The starting design is a 112-residue nanobody (VHH) that lies against its target, a DUF6958 family protein from an unclassified Haladaptatus, using all three CDR loops and one face of its framework.

Target sequence: MHQPISTQYPDFDRDDASIDDEKYGAVRDAIKACLGEHGALTFAELVDDVDAHIGEAFDGSVLWFVTRVKLDLENEDVIERVTGTTPQQLRLVG

Starting nanobody: EVQLVESGGGLVQAGGSLRLSCVASGIDIEDDLLAWYRQPPGNERDWVATILGRYTAYADSVKGRFTVSRDNAKNTLYLQMNSLEPEDTATYYCWDDDYRIWGQGTLVTVSS

Computed backbone of the complex, before any changes:
């Protein structure tokens, strides 16, 4: 799925054909674990927590991967923005 | 009212440099996810760079040449563009993901 949920939400990176599956999976698991543990986090808090969770050996831009995976999880209704929060807060759906 | 206003675009020769600014009003950008996008003539809007706190990320096509930064005291997002190429010609937009708003855009034309 390459379109944002909203027509006003821009694609962060439209060409993801070369995304490393292991790195993607590690970040996806970390996002879900961190939100599961803390309930809701601001995006800045989430990036910090994922960075700590995956460790210094991670080869890649943490911000790029967290943002890319976060967009996918939002599109899949796995995570959501908490209504009325600024800066944005994210939580697991359900 | 919430606004983002870009400036600093213009005509520059290949190999040159430009610094774009995006001034925010009506909001505090310090903790927001902020980004630069660009729309080449006749093409879709492409992601360029993102900044969130101490973290930055760049499209492969601009790595090593462009630097995104912010000045929270001036409520301003910057894009320093060095070693410009004709392929960098585009209208550049700033984006605040928290408020889901775009600026009006600033045109950069890089001549060979």
């Amino acid at each position: 799925m390459h379109q944002p949920i909203s027509t006003q939400y821009p694609d962060f990176d439209r060409d993801d054909a070369s995304i490393d599956d292991e790195k993607y999976g590690a970040v996806r698991d970390a996002i879900k674990a961190c939100l599961g543990e803390h309930g809701a986090l601001t995006f800045a808090e989430l990036v910090d927590d994922v960075d700590a969770h995956i460790g210094e050996a991670f080869d890649g831009s943490v911000l790029w991967f967290v943002t890319r995976v976060k967009l996918d999880l939002e599109n899949e209704d796995v995570i959501e923005r908490v209504t009325g929060t600024t800066p944005q807060q994210l939580r697991l759906v359900g | 009212e919430v606004q983002l206003v870009e400036s600093g675009g213009g005509l520059v020769q290949a190999g040159g440099s430009l610094r774009l600014s995006c001034v925010a009003s009506g909001i505090d950008i310090e903790d927001d996810l902020l980004a630069w996008y660009r729309q080449p003539p006749g093409n879709e809007r492409d992601w360029v760079a993102t900044i969130l706190g101490r973290y930055t990320a760049y499209a492969d096509s601009v790595k090593g040449r462009f630097t995104v930064s912010r000045d929270n005291a001036k409520n301003t997002l910057y894009l320093q563009m060095n070693s410009l190429e004709p392929e960098d010609t585009a209208t550049y937009y700033c984006w605040d993901d928290d408020y889901r708003i775009w600026g009006q855009g600033t045109l950069v034309t890089v001549s060979s």

The structures here are computed rather than measured, so read every effect on binding as a prediction. Numbering runs sequentially along each chain and follows no antibody scheme.

In CDR2, Leu52 and Tyr55 cover a hydrophobic patch around target Phe43, Val47 and Leu63, while Arg54 pairs with target Asp48 and Asp51. In CDR3, Asp97 forms salt bridges with target Lys70 and Arg81, and Asp98 meets the target loop carrying Pro87 and Gln88, which CDR1 also touches. The framework holds the target loop from Pro10 to Arg14. Each variant is compared with the parent sequence, meaning the best design so far.

## Variant 1: R100K

For binding to the target, R100K is predicted to be inconsequential. In CDR3, Arg100 rests against target Tyr9, near the like charge of target Arg81. Lysine keeps the charge and gives up the packing, which suggests that this packing contributes little. The parent sequence stays.

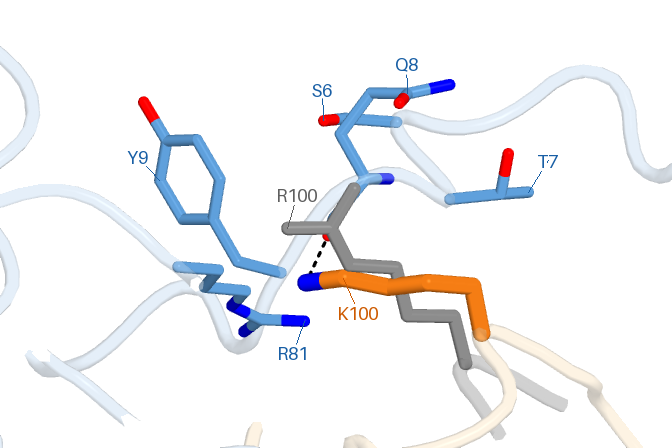
R100K near target Tyr9 and Arg81, with the old side chain in gray, the new one in orange and target residues in blue. In every panel, a dashed line is a polar contact in that particular model; the text goes by what most predictions agree on, which may be fewer bonds.

## Variant 2: L33I

In terms of predicted binding, L33I is a step backward. Isoleucine at this CDR1 position still touches target Phe43 and adds target Gln88, while target Tyr9 trades binder Arg100 for Trp95. These contacts do not readily explain the loss.

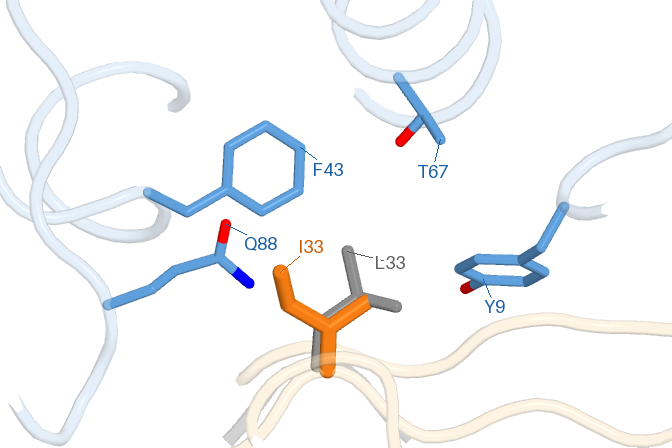
L33I with target Tyr9, Phe43, Thr67 and Gln88.

## Variant 3: L52K

The modelled consequence of L52K for complex formation is a large loss. Leu52 of CDR2 nestles among target Phe43, Ala44, Val47 and Leu63; with lysine, the nanobody cannot be placed reliably. Burying a charge in this nonpolar patch is probably too costly.

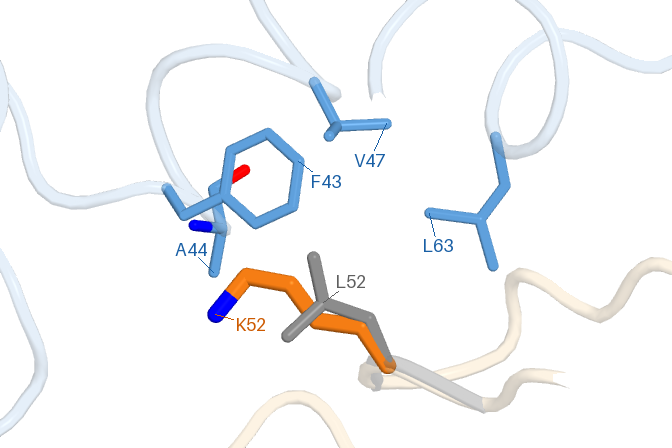
L52K laid onto the parent's pose, with target Phe43, Ala44, Val47 and Leu63.

## Variant 4: D97V

D97V is predicted to harm binding. Asp97 of CDR3 makes salt bridges to target Lys70 and Arg81, a backbone hydrogen bond to that arginine and a hydrogen bond to target Gln88. Valine loses them all and meets target Phe12 in a shifted pose. Binder Asp98 picks up the lysine, apparently without making up the difference.

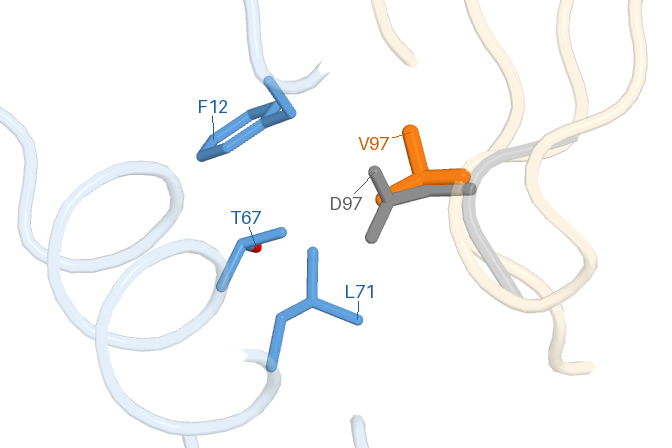
D97V with target Phe12, Thr67 and Leu71, the parent laid onto the variant's pose.

## Variant 5: R54I/D98L

In computed binding, R54I/D98L falls far behind the parent sequence. Arg54 had paired with target Asp48 and Asp51, and Asp98 had hydrogen-bonded to the backbone of target Gln88. With both made hydrophobic, no dependable binding mode emerges, and this variant alone cannot divide the blame.

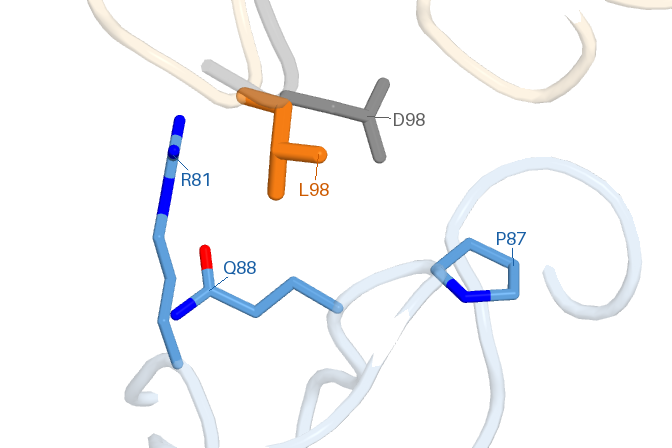
D98L, one of the pair, with target Arg81, Pro87 and Gln88.

## Variant 6: T50K

T50K makes essentially no difference to modelled complex formation. Lysine keeps this CDR2 position's contacts with target Phe12 and Leu63 and also reaches target Thr67. Its long hydrocarbon stem may stand in for threonine, but the mutation is not carried forward.

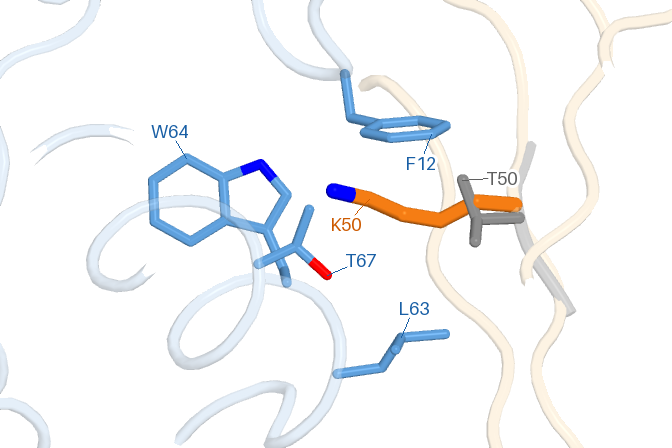
T50K among target Phe12, Leu63, Trp64 and Thr67.

## Variant 7: Y55V/R100G

For binding, Y55V/R100G is predicted to be very harmful. Tyr55 had covered target Val47 and Leu63 and hydrogen-bonded to target Asp48 and Asp51, while Arg100 lay against target Tyr9. The variant has no convincing placement, plausibly because the replacements are too short to reach these partners.

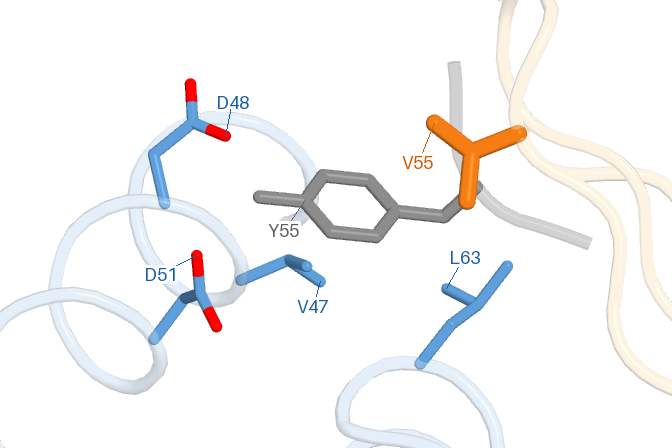
Y55V with target Val47, Asp48, Asp51 and Leu63.

## Variant 8: D98L

D98L alone is a step backward in predicted binding. Leucine still touches target Gln88 but loses the hydrogen bond to its backbone and the contact with target Pro87. Next door, binder Asp97 and Tyr99 let go of target Gln88 and Thr86, respectively. The loss is smaller than with R54I/D98L, suggesting that R54I added harm there.

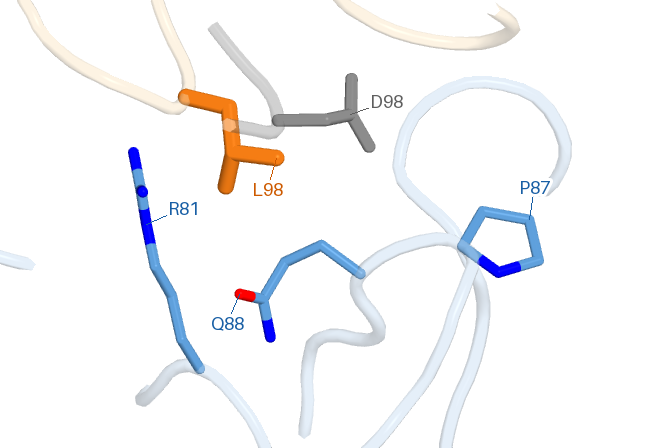
D98L beside target Arg81, Pro87 and Gln88.

## Variant 9: W95D/D98Q

For complex formation, W95D/D98Q brings a computed loss. Gln98 preserves the aspartate's contacts, whereas Asp95 abandons the tryptophan's packing against target Pro10. That points toward W95D, although it is not isolated and other contacts also lapse, including the bond from binder Asp97 to target Gln88.

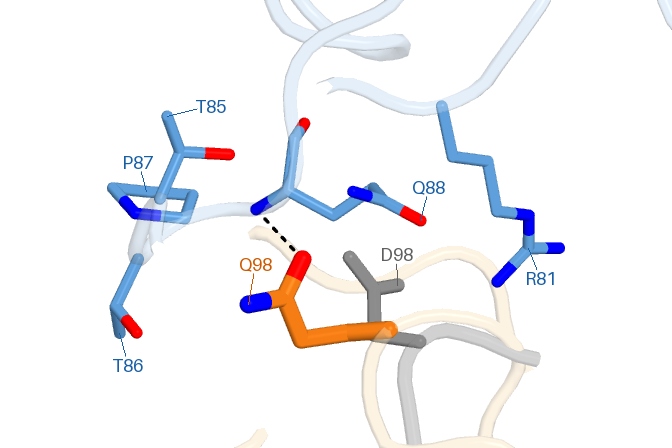
D98Q beside target Arg81 and the target loop from Thr85 to Gln88.

## Variant 10: E30K/Y99T

E30K/Y99T is predicted to benefit binding. Position 30 in CDR1 has no stable target contact before or after, and Thr99 in CDR3 gives up the tyrosine's contact with target Thr86. The contacts do not explain the gain, and neither mutation can be credited alone. Both enter the parent sequence.

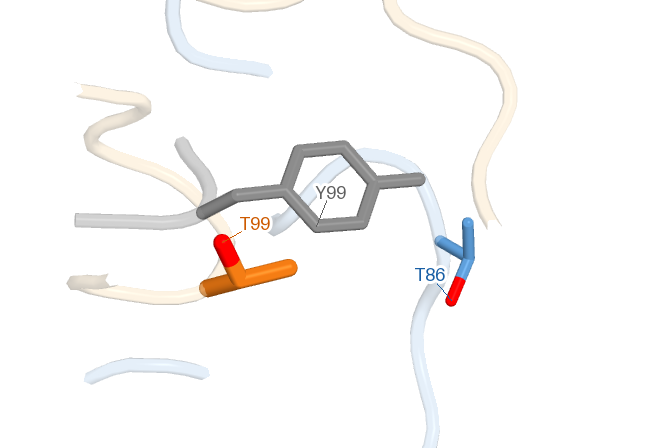
Y99T beside target Thr86.

## Variant 11: L33I

In modelled binding, L33I also falls behind the updated parent sequence. Leu33 now touches target Phe43 and Thr67, and isoleucine keeps only the phenylalanine. Losses in both backgrounds suggest that branching close to the backbone fits poorly here.

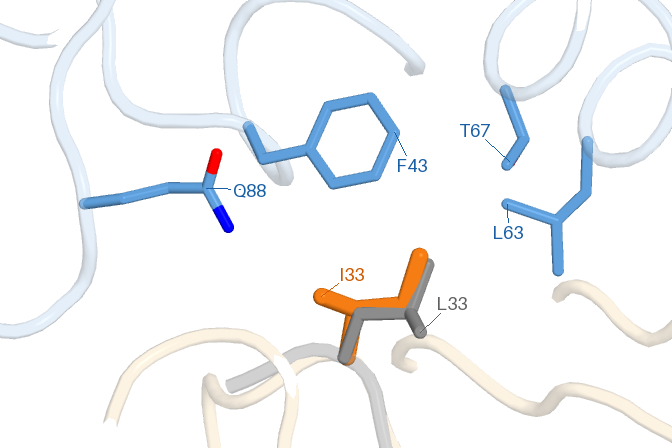
L33I with target Phe43, Leu63, Thr67 and Gln88.

## Variant 12: D32I

The predicted consequence of D32I for complex formation is a gain. Asp32 in CDR1 only grazes target Pro87, whereas isoleucine settles against it, taking over from binder Asp31. A nonpolar side chain probably suits the proline ring better than a carboxylate. Binder Thr50 also regains a contact with target Phe12. D32I joins the parent sequence.

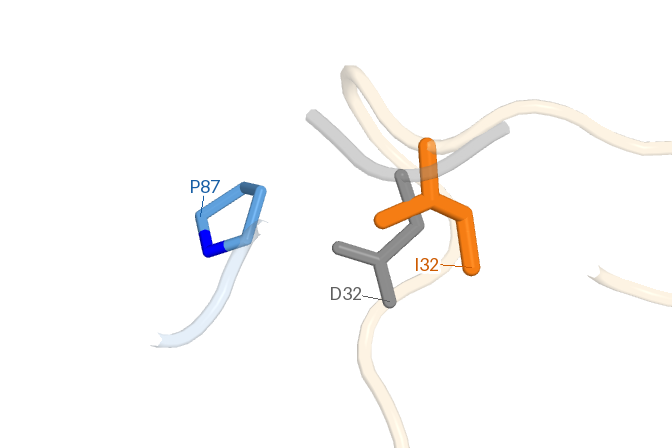
D32I beside target Pro87.

## Variant 13: I32D/R54S

For binding to the target, I32D/R54S is expected to be very harmful. Restoring Asp32 undoes the packing against target Pro87, and Ser54 loses the salt bridges to target Asp48 and Asp51. The reversal presumably accounts for some of the loss, and the serine may add to it.

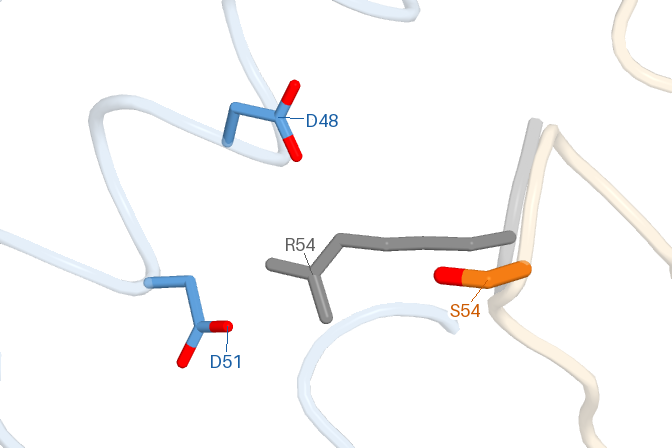
R54S with target Asp48 and Asp51.

## Variant 14: D98R/R100T

In terms of computed binding, D98R/R100T is a long step backward. In the current parent sequence, Asp98 hydrogen-bonds to target Arg81 and Gln88, and Arg100 forms a salt bridge with target Glu74. Arg98 merely brushes target Thr86 and Pro87, and Thr100 has no lasting partner. Contacts also lapse in CDR1 and the framework, suggesting wider loosening.

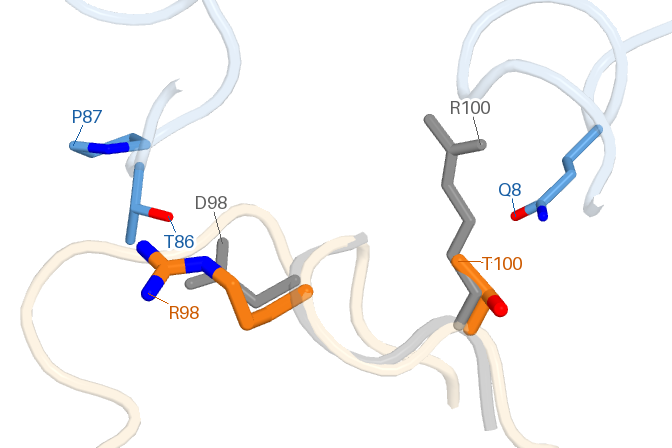
D98R/R100T with target Gln8, Thr86 and Pro87, the parent laid onto the variant's pose.

## Variant 15: L52W/W95K

L52W/W95K brings a large loss in modelled complex formation. Leu52 had fitted against target Phe43, Ala44 and Leu63, and Trp95 against target Pro10; the variant finds no trustworthy pose. Tryptophan may crowd the first site, lysine may cover the proline poorly, or both.

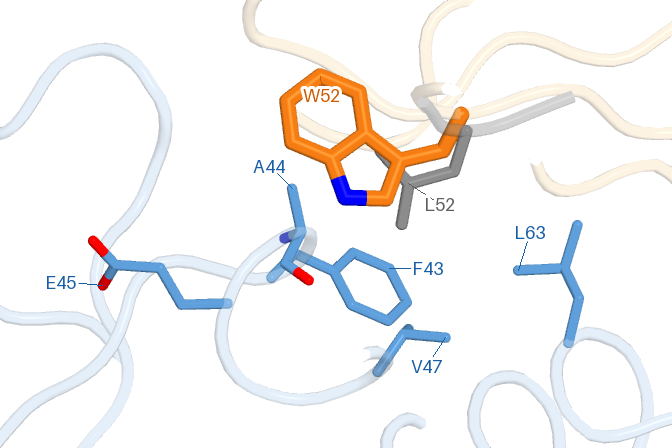
L52W laid onto the parent's pose, with target Phe43, Ala44, Val47 and Leu63.

## Variant 16: R54N/D97Y

R54N/D97Y is predicted to matter little for binding, and the parent sequence stays. Both positions lose their salt bridges, but Tyr97 leans on target Tyr9 and retains the backbone hydrogen bond to target Arg81. Aromatic packing may offset the missing charge pairs, which seem dispensable in this combination.

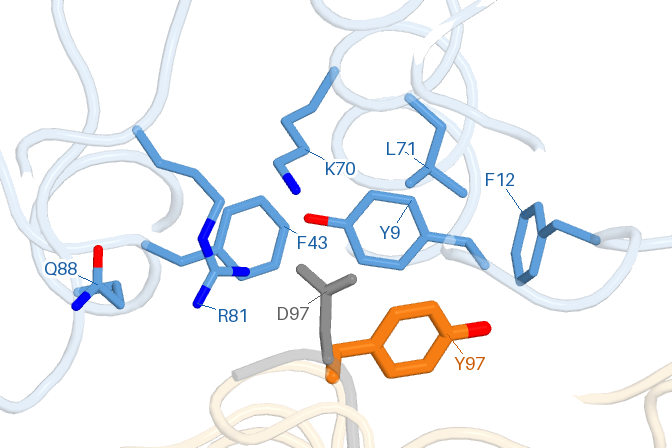
D97Y among target Tyr9, Lys70, Arg81 and Gln88.

## Variant 17: D97G

In predicted binding, D97G is a step down from the parent sequence. Glycine loses the aspartate's salt bridges and hydrogen bonds and hardly reaches target Gln88, while binder Arg100 parts from target Glu74. Like valine, and unlike tyrosine, it drops the backbone bond to target Arg81, which may help hold CDR3 in place.

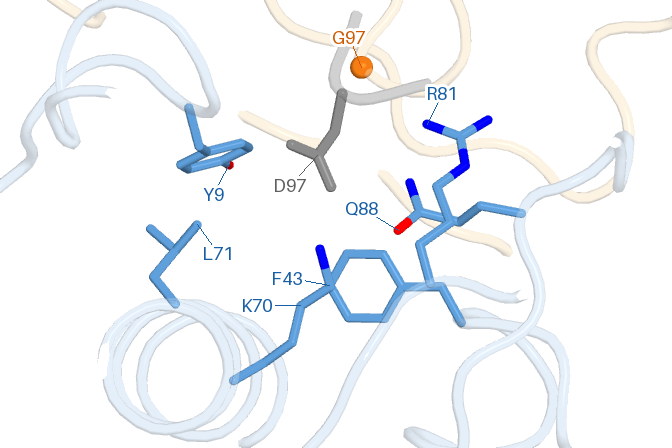
D97G with target Tyr9, Lys70, Arg81 and Gln88.

## Variant 18: D31V/Y55L

The computed effect of D31V/Y55L on complex formation is a large loss. Val31 replaces binder Ile32 against target Pro87. Leu55 keeps only target Leu63, and target Asp48 and Asp51 lose both the tyrosine's hydrogen bonds and their salt bridges to binder Arg54. Tyr55 may organize this edge of the interface, though its effect is not isolated.

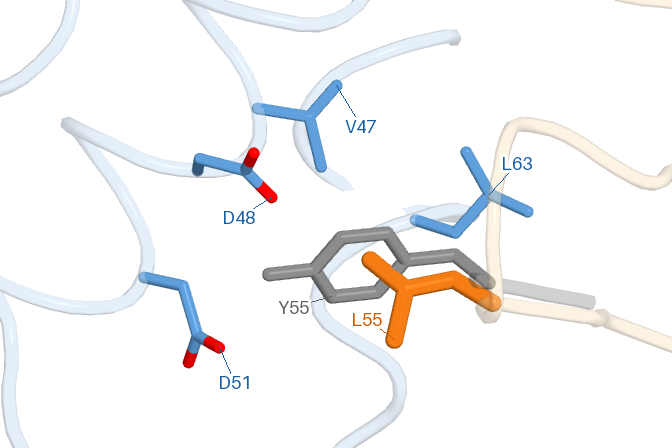
Y55L with target Val47, Asp48, Asp51 and Leu63.

## Variant 19: R100S

For binding, R100S is predicted to be very harmful. Serine escapes the like charges of target Lys70 and Arg81 but forfeits the salt bridge to target Glu74 and makes no stable contact. Since lysine was tolerated in the starting design, a long, positive side chain appears to be what counts.

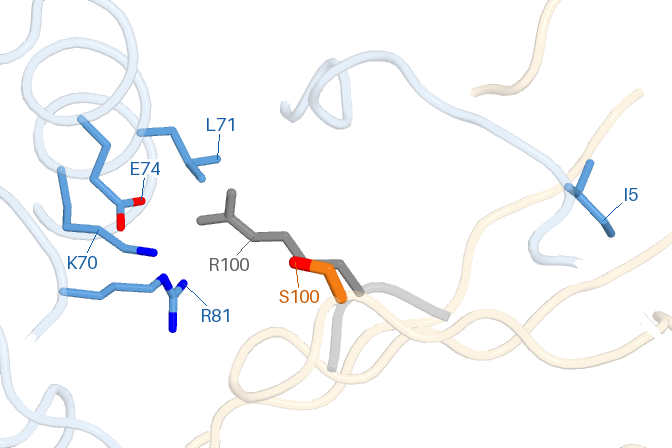
R100S with target Lys70, Glu74 and Arg81.

## The resulting design

The best design overall carries E30K/D32I/Y99T. It is predicted to bind far better than the starting nanobody, and its interface is modelled with confidence.

Final nanobody: EVQLVESGGGLVQAGGSLRLSCVASGIDIKDILLAWYRQPPGNERDWVATILGRYTAYADSVKGRFTVSRDNAKNTLYLQMNSLEPEDTATYYCWDDDTRIWGQGTLVTVSS

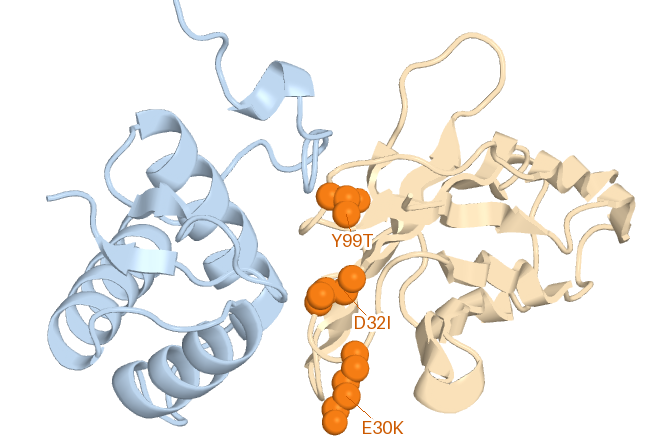
The whole final complex, with the target in pale blue, the binder in pale orange and the side chains that differ from the start as orange spheres.

## What this target wants from a binder

The predictions favor nonpolar side chains of suitable shape on the target's hydrophobic surfaces: leucines at binder positions 33 and 52 around target Phe43, isoleucine at 32 against target Pro87 and probably tryptophan at 95 against target Pro10. Paired mutations also suggest keeping binder Tyr55, with Arg54 beside it, facing target Asp48 and Asp51. The framework contacts with the target's Pro10 to Arg14 loop remain untested.

In CDR3, the predictions favor a long, positive residue at 100 near target Glu74, a hydrogen-bonding residue such as aspartate at 98, and a residue at 97 that preserves the backbone bond to target Arg81. They argue against lysine at binder position 52, isoleucine at 33, valine or glycine at 97, leucine at 98 and a short side chain at 100.